The target is an addiction module toxin of the HicA family, from the unclassified Parcubacteria group.

Target sequence: MQPDIPSDCSQKRFLKACKKAGLIIDYYGGKGSHAKAIDPKTNQFITVQNKLHRIIIKEKIKILNAWGYIISL

Starting nanobody, numbered sequentially along the chain: QVQLQESGGGLVQAGSSLRLACAATGSTFGIAQMGWYRQAPGKQRGMVAIITIRGVARYADSVKGRFTISRDNAKNTVYLQMNSLKPEDTATYYCHALRVREVGGRAKEDDYWGQGTQVTVSS

Computed backbone of the complex, before any changes:
Amino acid sequence: MQPDIPSDCSQKRFLKACKKAGLIIDYYGGKGSHAKAIDPKTNQFITVQNKLHRIIIKEKIKILNAWGYIISL
Amino acid sequence: QVQLQESGGGLVQAGSSLRLACAATGSTFGIAQMGWYRQAPGKQRGMVAIITIRGVARYADSVKGRFTISRDNAKNTVYLQMNSLKPEDTATYYCHALRVREVGGRAKEDDYWGQGTQVTVSS
Repeated sequence: MQPDIPSDCSQKRFLKACKKAGLIIDYYGGKGSHAKAIDPKTNQFITVQNKLHRIIIKEKIKILNAWGYIISL
Repeated sequence: QVQLQESGGGLVQAGSSLRLACAATGSTFGIAQMGWYRQAPGKQRGMVAIITIRGVARYADSVKGRFTISRDNAKNTVYLQMNSLKPEDTATYYCHALRVREVGGRAKEDDYWGQGTQVTVSS
């Protein structure tokens, strides 16, 4: 359960939280300068934009929670 | 594509126990939740028990204390231990899985259902 979600968040802040949760971070995805947070158990990933608004933060966290990760921003 | 295969149903006397199992196969990554629902003739399908990938379980009030859900994430299998069965528990029991992944930058949720297994509890 993710009780507090900020109104927006930088890519750097979101990826730091992902890395702390155990995801593998690919900072340099040669397609359009977006980063990837990769689930090492499955090689599935989400994309992380330069700035994430609250709705997008919720979507990403929903996916990561479904994969078994708890994200603290 | 996720396929769900249930087993363990049958005809038993009131007070007996049964254990249902449901295995998920196919593209099983991202299964956030698995669970059991049941439907008796003329009634709507209702939640019995659900469990998340992190092991957090929820139960319908009518089964609390009698039924226990558990999950083996390595096998993508969910179990329902049903103790102290009552005639009111008679129903077709359906396995359910909720899969979540990212498609086009958005969360995509897909529901999968098994074919159902009959549980009949006689007095």

Every structure here is a prediction, and every verdict on binding is computed from those structures rather than measured.

## Trial 1: Positions 102 and 107

Q: In the binder's CDR3, E102 rests against target I46 and I63, hydrogen-bonds to T47 and forms a salt bridge with K60. Binder A107 sits against target K62 and I63, with a backbone hydrogen bond to E59. What does E102→Y + A107→N do?

A: Predicted affinity falls, and the variant has no reliable pose. Tyrosine cannot form the salt bridge and asparagine may crowd the target helix, so either could be responsible.

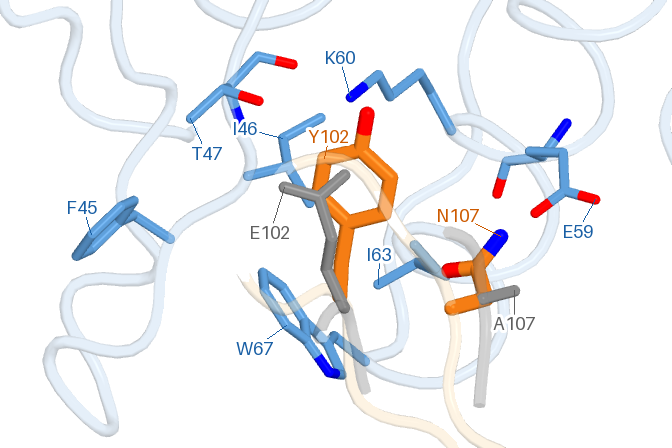
E102→Y + A107→N laid onto the parent's pose near target I46, T47, E59, K60 and I63, with old side chains gray, new ones orange and target residues blue. In every panel, a dashed line is a polar contact in that particular model; only those that persist from model to model count as bonds in the text.

## Trial 2: Positions 30 and 102

Q: Binder G30, in CDR1, only grazes target W67, while binder E102 pairs with target T47 and K60. How does G30→L + E102→Q fare?

A: The pair is computed to be unfavorable, and its placement is uncertain. Glutamine keeps glutamate's shape without its charge, which could weaken attraction to target K60. Leucine may also restrict a loop that glycine leaves flexible.

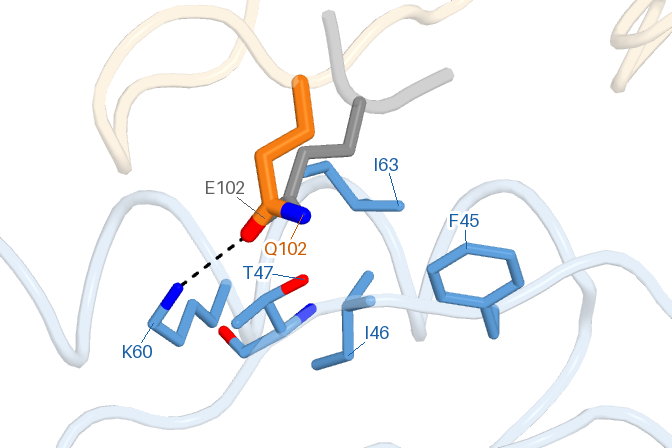
E102→Q beside target I46, T47, K60 and I63.

## Trial 3: Positions 101 and 106

Q: In CDR3, binder R101 brushes target I63 and W67, and binder R106 lies against target E59 and forms a salt bridge with it. What follows from R101→G + R106→F?

A: Predicted affinity is about level, so the parent sequence stays. G101 still brushes target I63, and F106 lies against target I56 and E59. Elsewhere, binder R54 leaves target I70. The new hydrophobic contact may offset the missing salt bridge, or that bridge may contribute little.

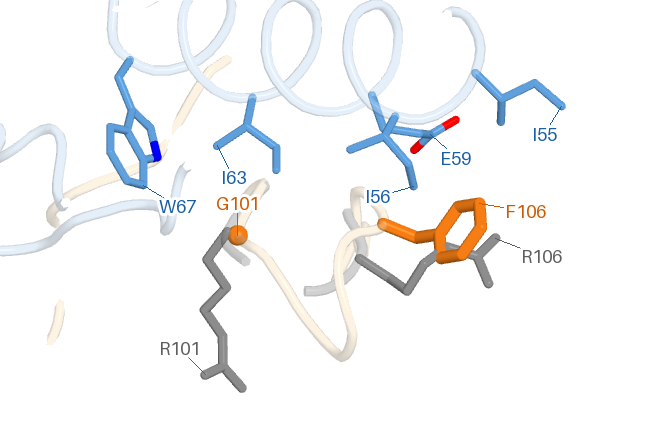
R101→G + R106→F near target I56, E59, I63 and W67.

## Trial 4: Positions 29 and 106

Q: Binder F29, in CDR1, covers target T42 and Q44, and binder R106 pairs with target E59. What happens with F29→Q + R106→E?

A: This combination is computed to be unfavorable and yields no trustworthy pose. Glutamate at 106 would face a like charge on target E59, while glutamine at 29 gives up a broad aromatic surface. The trial cannot separate those possible costs.

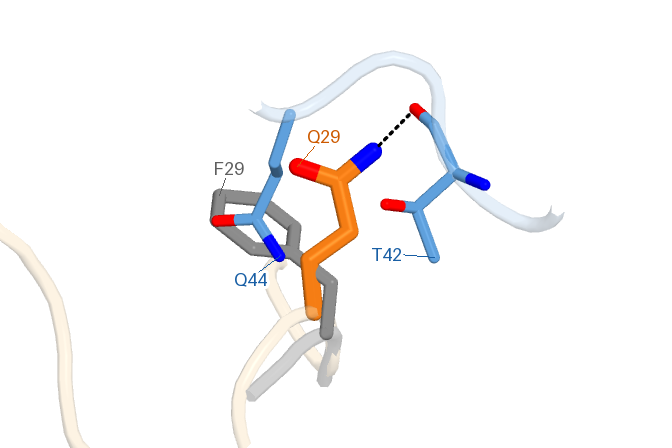
F29→Q beside target T42 and Q44.

## Trial 5: Positions 107 and 109

Q: Binder A107 lies close against the target helix at E59, K62 and I63, and binder E109, also in CDR3, forms a salt bridge with target K62. What is the effect of A107→T + E109→K?

A: Predicted affinity falls, with no dependable pose to inspect. Lysine could repel target K62, and branched threonine could be an awkward fit in alanine's space.

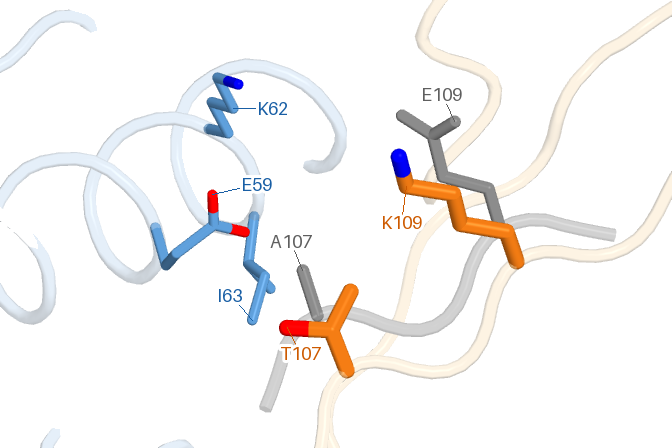
A107→T + E109→K near target E59, K62 and I63.

## Trial 6: Position 99

Q: Binder R99, in CDR3, makes no lasting contact with the target. What does R99→N do?

A: The mutation is computed to be favorable and enters the parent sequence. N99 has no lasting contact in this model either, so the contacts do not explain the gain. A shorter, neutral side chain may help the loop settle, or ease the approach to a lysine-rich target.

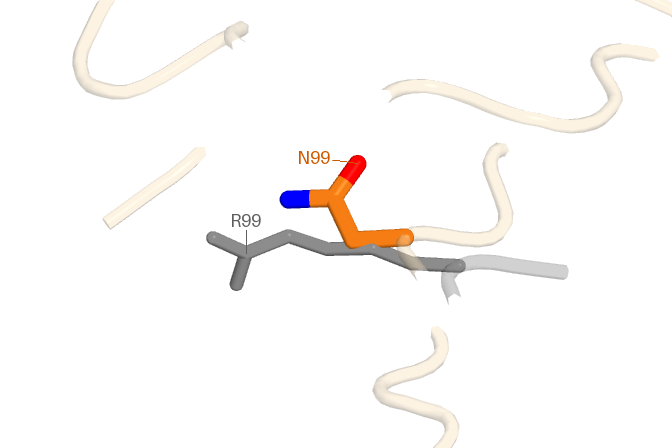
R99→N, with no target residue close enough to be drawn.

## Trial 7: Positions 32 and 110

Q: Binder A32, in CDR1, touches target A66, while binder D110, in CDR3, has no steady partner on the target. How does A32→P + D110→Y turn out?

A: Predicted affinity rises, and both mutations are carried forward. P32 nestles against target T42 and W67, while Y110 makes no steady contact. Binder G30 gains a backbone-to-backbone hydrogen bond with target T42, and binder I53 meets target K41 and T42. Binder R54 leaves target G68, and binder E109 loses its salt bridge.

Proline's rigid ring may hold CDR1 against this target loop, though an indirect contribution from Y110 remains possible.

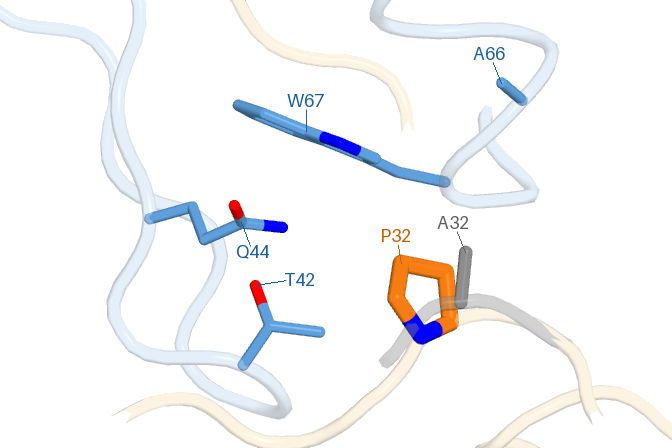
A32→P near target T42, Q44, A66 and W67, with the old binder laid onto the new pose.

## Trial 8: Positions 30 and 54

Q: Binder G30 now bonds to the backbone of target T42. In CDR2, binder R54 forms a salt bridge with target D39, lies along K41 and Y69, and hydrogen-bonds to Y69 and the W67 backbone. What comes of G30→S + R54→S?

A: Predicted affinity falls sharply. S30 only skims target K41 and T42, and S54 only skims K41. Binder P32 and I53 also lose their hold on target T42. Serine is probably too short to replace arginine's network, and the backbone bond at 30 may depend on glycine's flexibility.

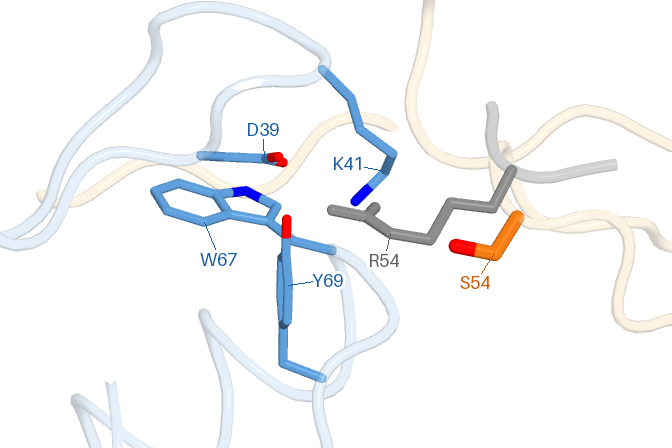
R54→S near target D39, K41, W67 and Y69.

## Trial 9: Positions 54 and 107

Q: Binder R54 reaches target D39, K41, W67 and Y69, and binder A107 touches the target helix at E59, K62 and I63. What about R54→D + A107→V?

A: The pair is computed to be unfavorable. D54 keeps only the contact with target K41, and binder P32 slips off target W67. V107 preserves alanine's contacts, including the backbone bond, and also presses on target E59. The lost arginine network looks the likelier cause, although valine is not tested alone.

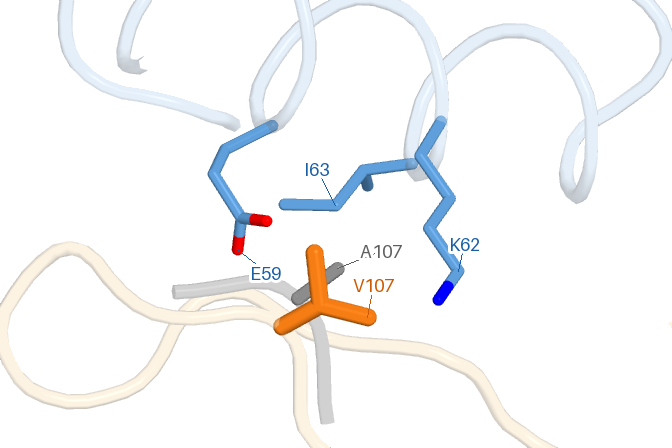
A107→V beside target E59, K62 and I63.

## Trial 10: Positions 31 and 105

Q: Binder I31, in CDR1, has no persistent target contact, and binder G105, in CDR3, just grazes target I56 and E59. Where does I31→L + G105→D lead?

A: Predicted affinity rises, and the pair joins the parent sequence. L31 makes no persistent contact either, but D105 now leans on target I56. A side chain at 105 may fill space that glycine leaves empty, while leucine could subtly alter the shape of CDR1.

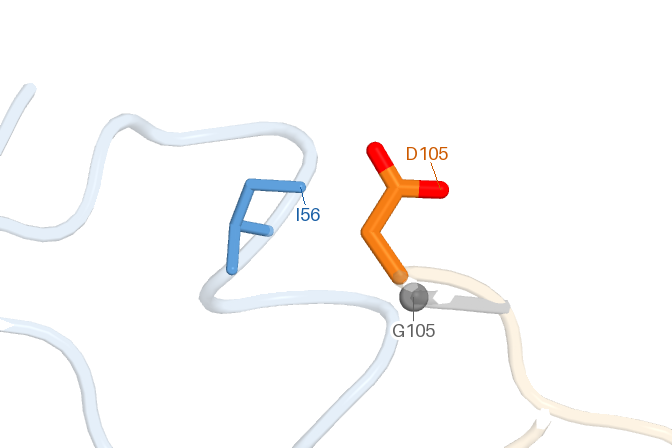
G105→D beside target I56.

## Trial 11: Positions 54 and 106

Q: Binder R54 lies along target K41 and Y69 and hydrogen-bonds to Y69 and the W67 backbone. Binder R106 has its salt bridge with target E59. How does R54→L + R106→I compare?

A: It is computed to be strongly unfavorable. L54 touches target K41 and G68, and I106 touches target E59, but neither side chain can make polar bonds. Binder P32 loses target T42 and W67, while binder D105 gains a hydrogen bond to target Q49 and a salt bridge with K60.

Since phenylalanine at 106 is tolerated in trial 3, suspicion falls mainly on the loss of R54.

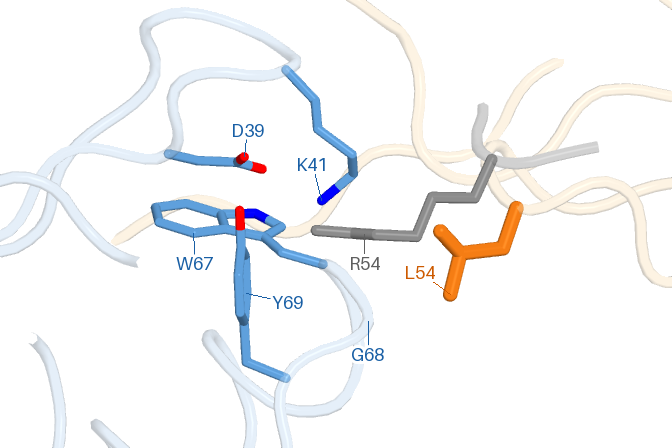
R54→L near target K41, W67, G68 and Y69.

## Trial 12: Positions 105 and 109

Q: Binder D105 leans on target I56, and binder E109 again forms a salt bridge with target K62 in the parent's model. What does D105→V + E109→Q bring?

A: These mutations are computed to be favorable, and both pass into the parent sequence. V105 keeps the contact with target I56, while Q109 has no steady partner. Hydrophobic valine plausibly suits an isoleucine neighbor better than charged aspartate does. The salt bridge at 109 appears dispensable, though the trial does not show that removing it helps.

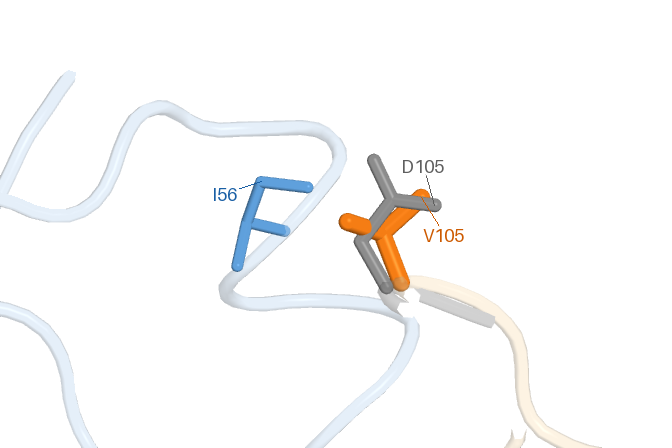
D105→V beside target I56.

## Trial 13: Positions 53 and 99

Q: Binder I53, in CDR2, rests on target K41 and T42, and binder N99 now hydrogen-bonds to target Q44. What is the result of I53→V + N99→S?

A: Predicted affinity drops steeply, and the binder cannot be placed with confidence. Both mutations are conservative, but both shorten a side chain. Valine may cover the target loop less well, and serine may fail to reach target Q44.

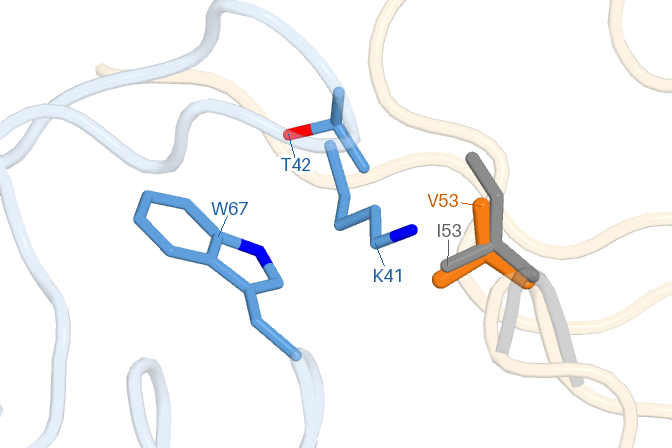
I53→V laid onto the parent's pose near target K41, T42 and W67.

## Trial 14: Positions 54 and 102

Q: Binder R54 now lies against target G68 and Y69, hydrogen-bonding to the latter. Binder E102 retains its contacts with target I46, T47, K60 and I63. How does R54→N + E102→F do?

A: The pair is computed to be highly unfavorable, and no convincing pose emerges. Asparagine lacks arginine's reach. Phenylalanine might suit the target's isoleucines, but its ring cannot replace the polar bonds to T47 and K60. Both changes may contribute.

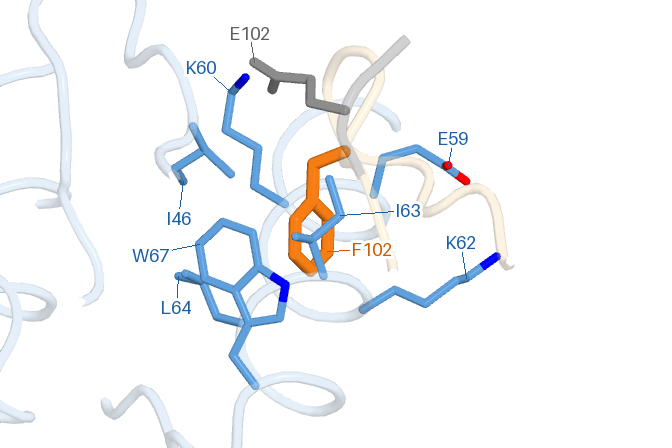
E102→F laid onto the parent's pose near target I46, K60, I63 and W67.

## Trial 15: Positions 29 and 53

Q: Binder F29 now covers target N43 and Q44, and binder I53 rests on target K41 and T42. What happens with F29→K + I53→Y?

A: Predicted affinity falls a long way. K29 makes only glancing contact with target K41 and T42, and Y53 keeps only K41. Binder G30 loses its backbone bond, and binder P32 leaves target T42 and W67. Lysine near target K41 may be repelled, or the bulky tyrosine may push the binder off this loop.

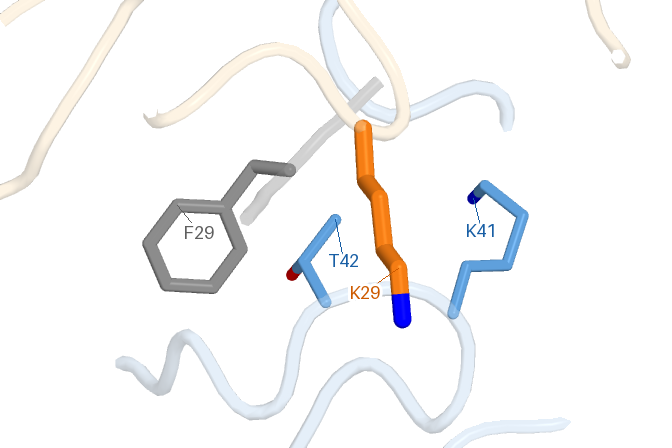
F29→K near target K41 and T42, with the old binder laid onto the new pose.

## Trial 16: Position 99

Q: Binder N99 hydrogen-bonds to target Q44. What does N99→H do?

A: This single mutation is computed to be strongly unfavorable. H99 still bonds to target Q44, but binder F29 leaves target N43, and binder G30 and P32 lose their contacts with target T42. The larger ring probably displaces CDR1, so preserving the local hydrogen bond does not preserve the surrounding fit.

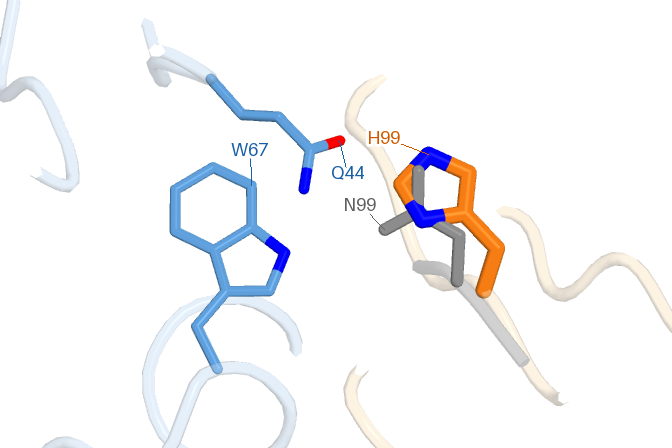
N99→H near target Q44 and W67.

## Trial 17: Positions 53 and 107

Q: Binder I53 sits on target K41 and T42. Binder A107 touches target K62 and I63, with its backbone bonded to E59. What follows from I53→S + A107→Y?

A: Predicted affinity falls substantially. S53 merely brushes its target neighbors, and Y107 lies across target E59, K62 and I63 without the backbone bond. Binder P32 loses target T42, and binder V105 loses target I56. Serine likely leaves a gap, while tyrosine may lift CDR3 away from the helix.

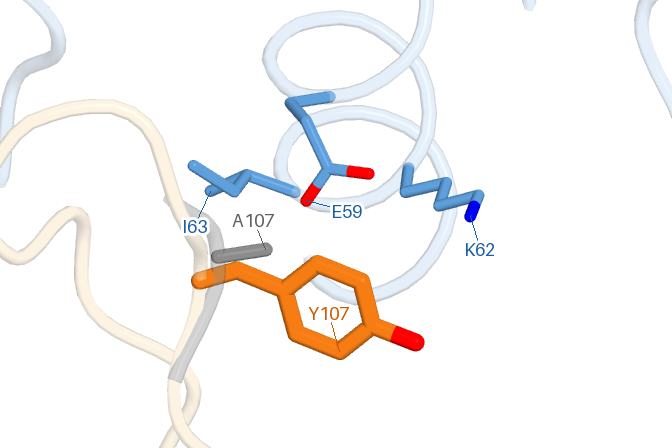
A107→Y beside target E59, K62 and I63.

## Trial 18: Positions 99 and 102

Q: Binder N99 bonds to target Q44, while binder E102 sits against target I46 and I63 and pairs with T47 and K60. How does N99→Y + E102→Q fare?

A: The combination is computed to be very unfavorable. Y99 bonds to and rests on target Q44. Q102 keeps glutamate's partners, with a hydrogen bond to target K60 replacing the salt bridge. Binder F29, G30 and P32 lose the same contacts as in trial 16, again suggesting that a ring at 99 disturbs CDR1. The missing charge at 102 may add to the cost.

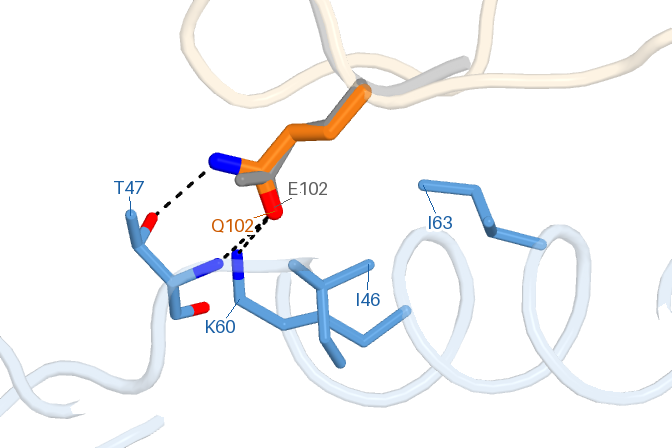
E102→Q beside target I46, T47, K60 and I63.

## What the target wants

The best design is the parent sequence from trial 12, carrying I31→L + A32→P + R99→N + G105→V + E109→Q + D110→Y relative to the start. Its predicted affinity is far higher, and its interface is modelled with confidence.

Final sequence: QVQLQESGGGLVQAGSSLRLACAATGSTFGLPQMGWYRQAPGKQRGMVAIITIRGVARYADSVKGRFTISRDNAKNTVYLQMNSLKPEDTATYYCHALNVREVGVRAKQYDYWGQGTQVTVSS

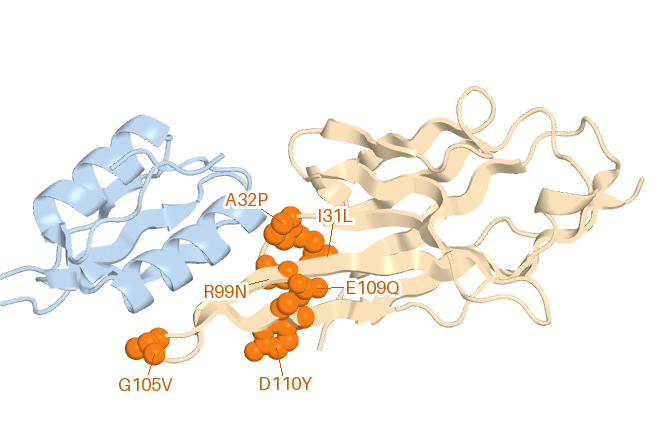
The final complex, with the target pale blue, the binder pale orange and side chains that differ from the start shown as orange spheres.

Along the target helix and neighboring strand, the predictions favor a close-fitting CDR3. Binder E102 supplies an acid for target T47 and K60, V105 offers a compact hydrophobic group to target I56, and small A107 lets the backbone bond to target E59. Binder V100, never varied, touches target I63 and A66 and bonds through its backbone to W67.

Around target K41 to Q44, they favor an aromatic at binder 29, glycine at 30, proline at 32, isoleucine at 53 and a small amide at 99. Binder 54 appears to need arginine's length and hydrogen bonding to engage target Y69. Most of these preferences come from paired mutations and remain inferences.

The salt bridges from binder 106 and 109 seem optional, though charge reversals there appear only in unfavorable pairs. Above all, the predictions favor avoiding rings at binder 99, replacements for binder R54 or E102, and changes that pull CDR1 away from target T42.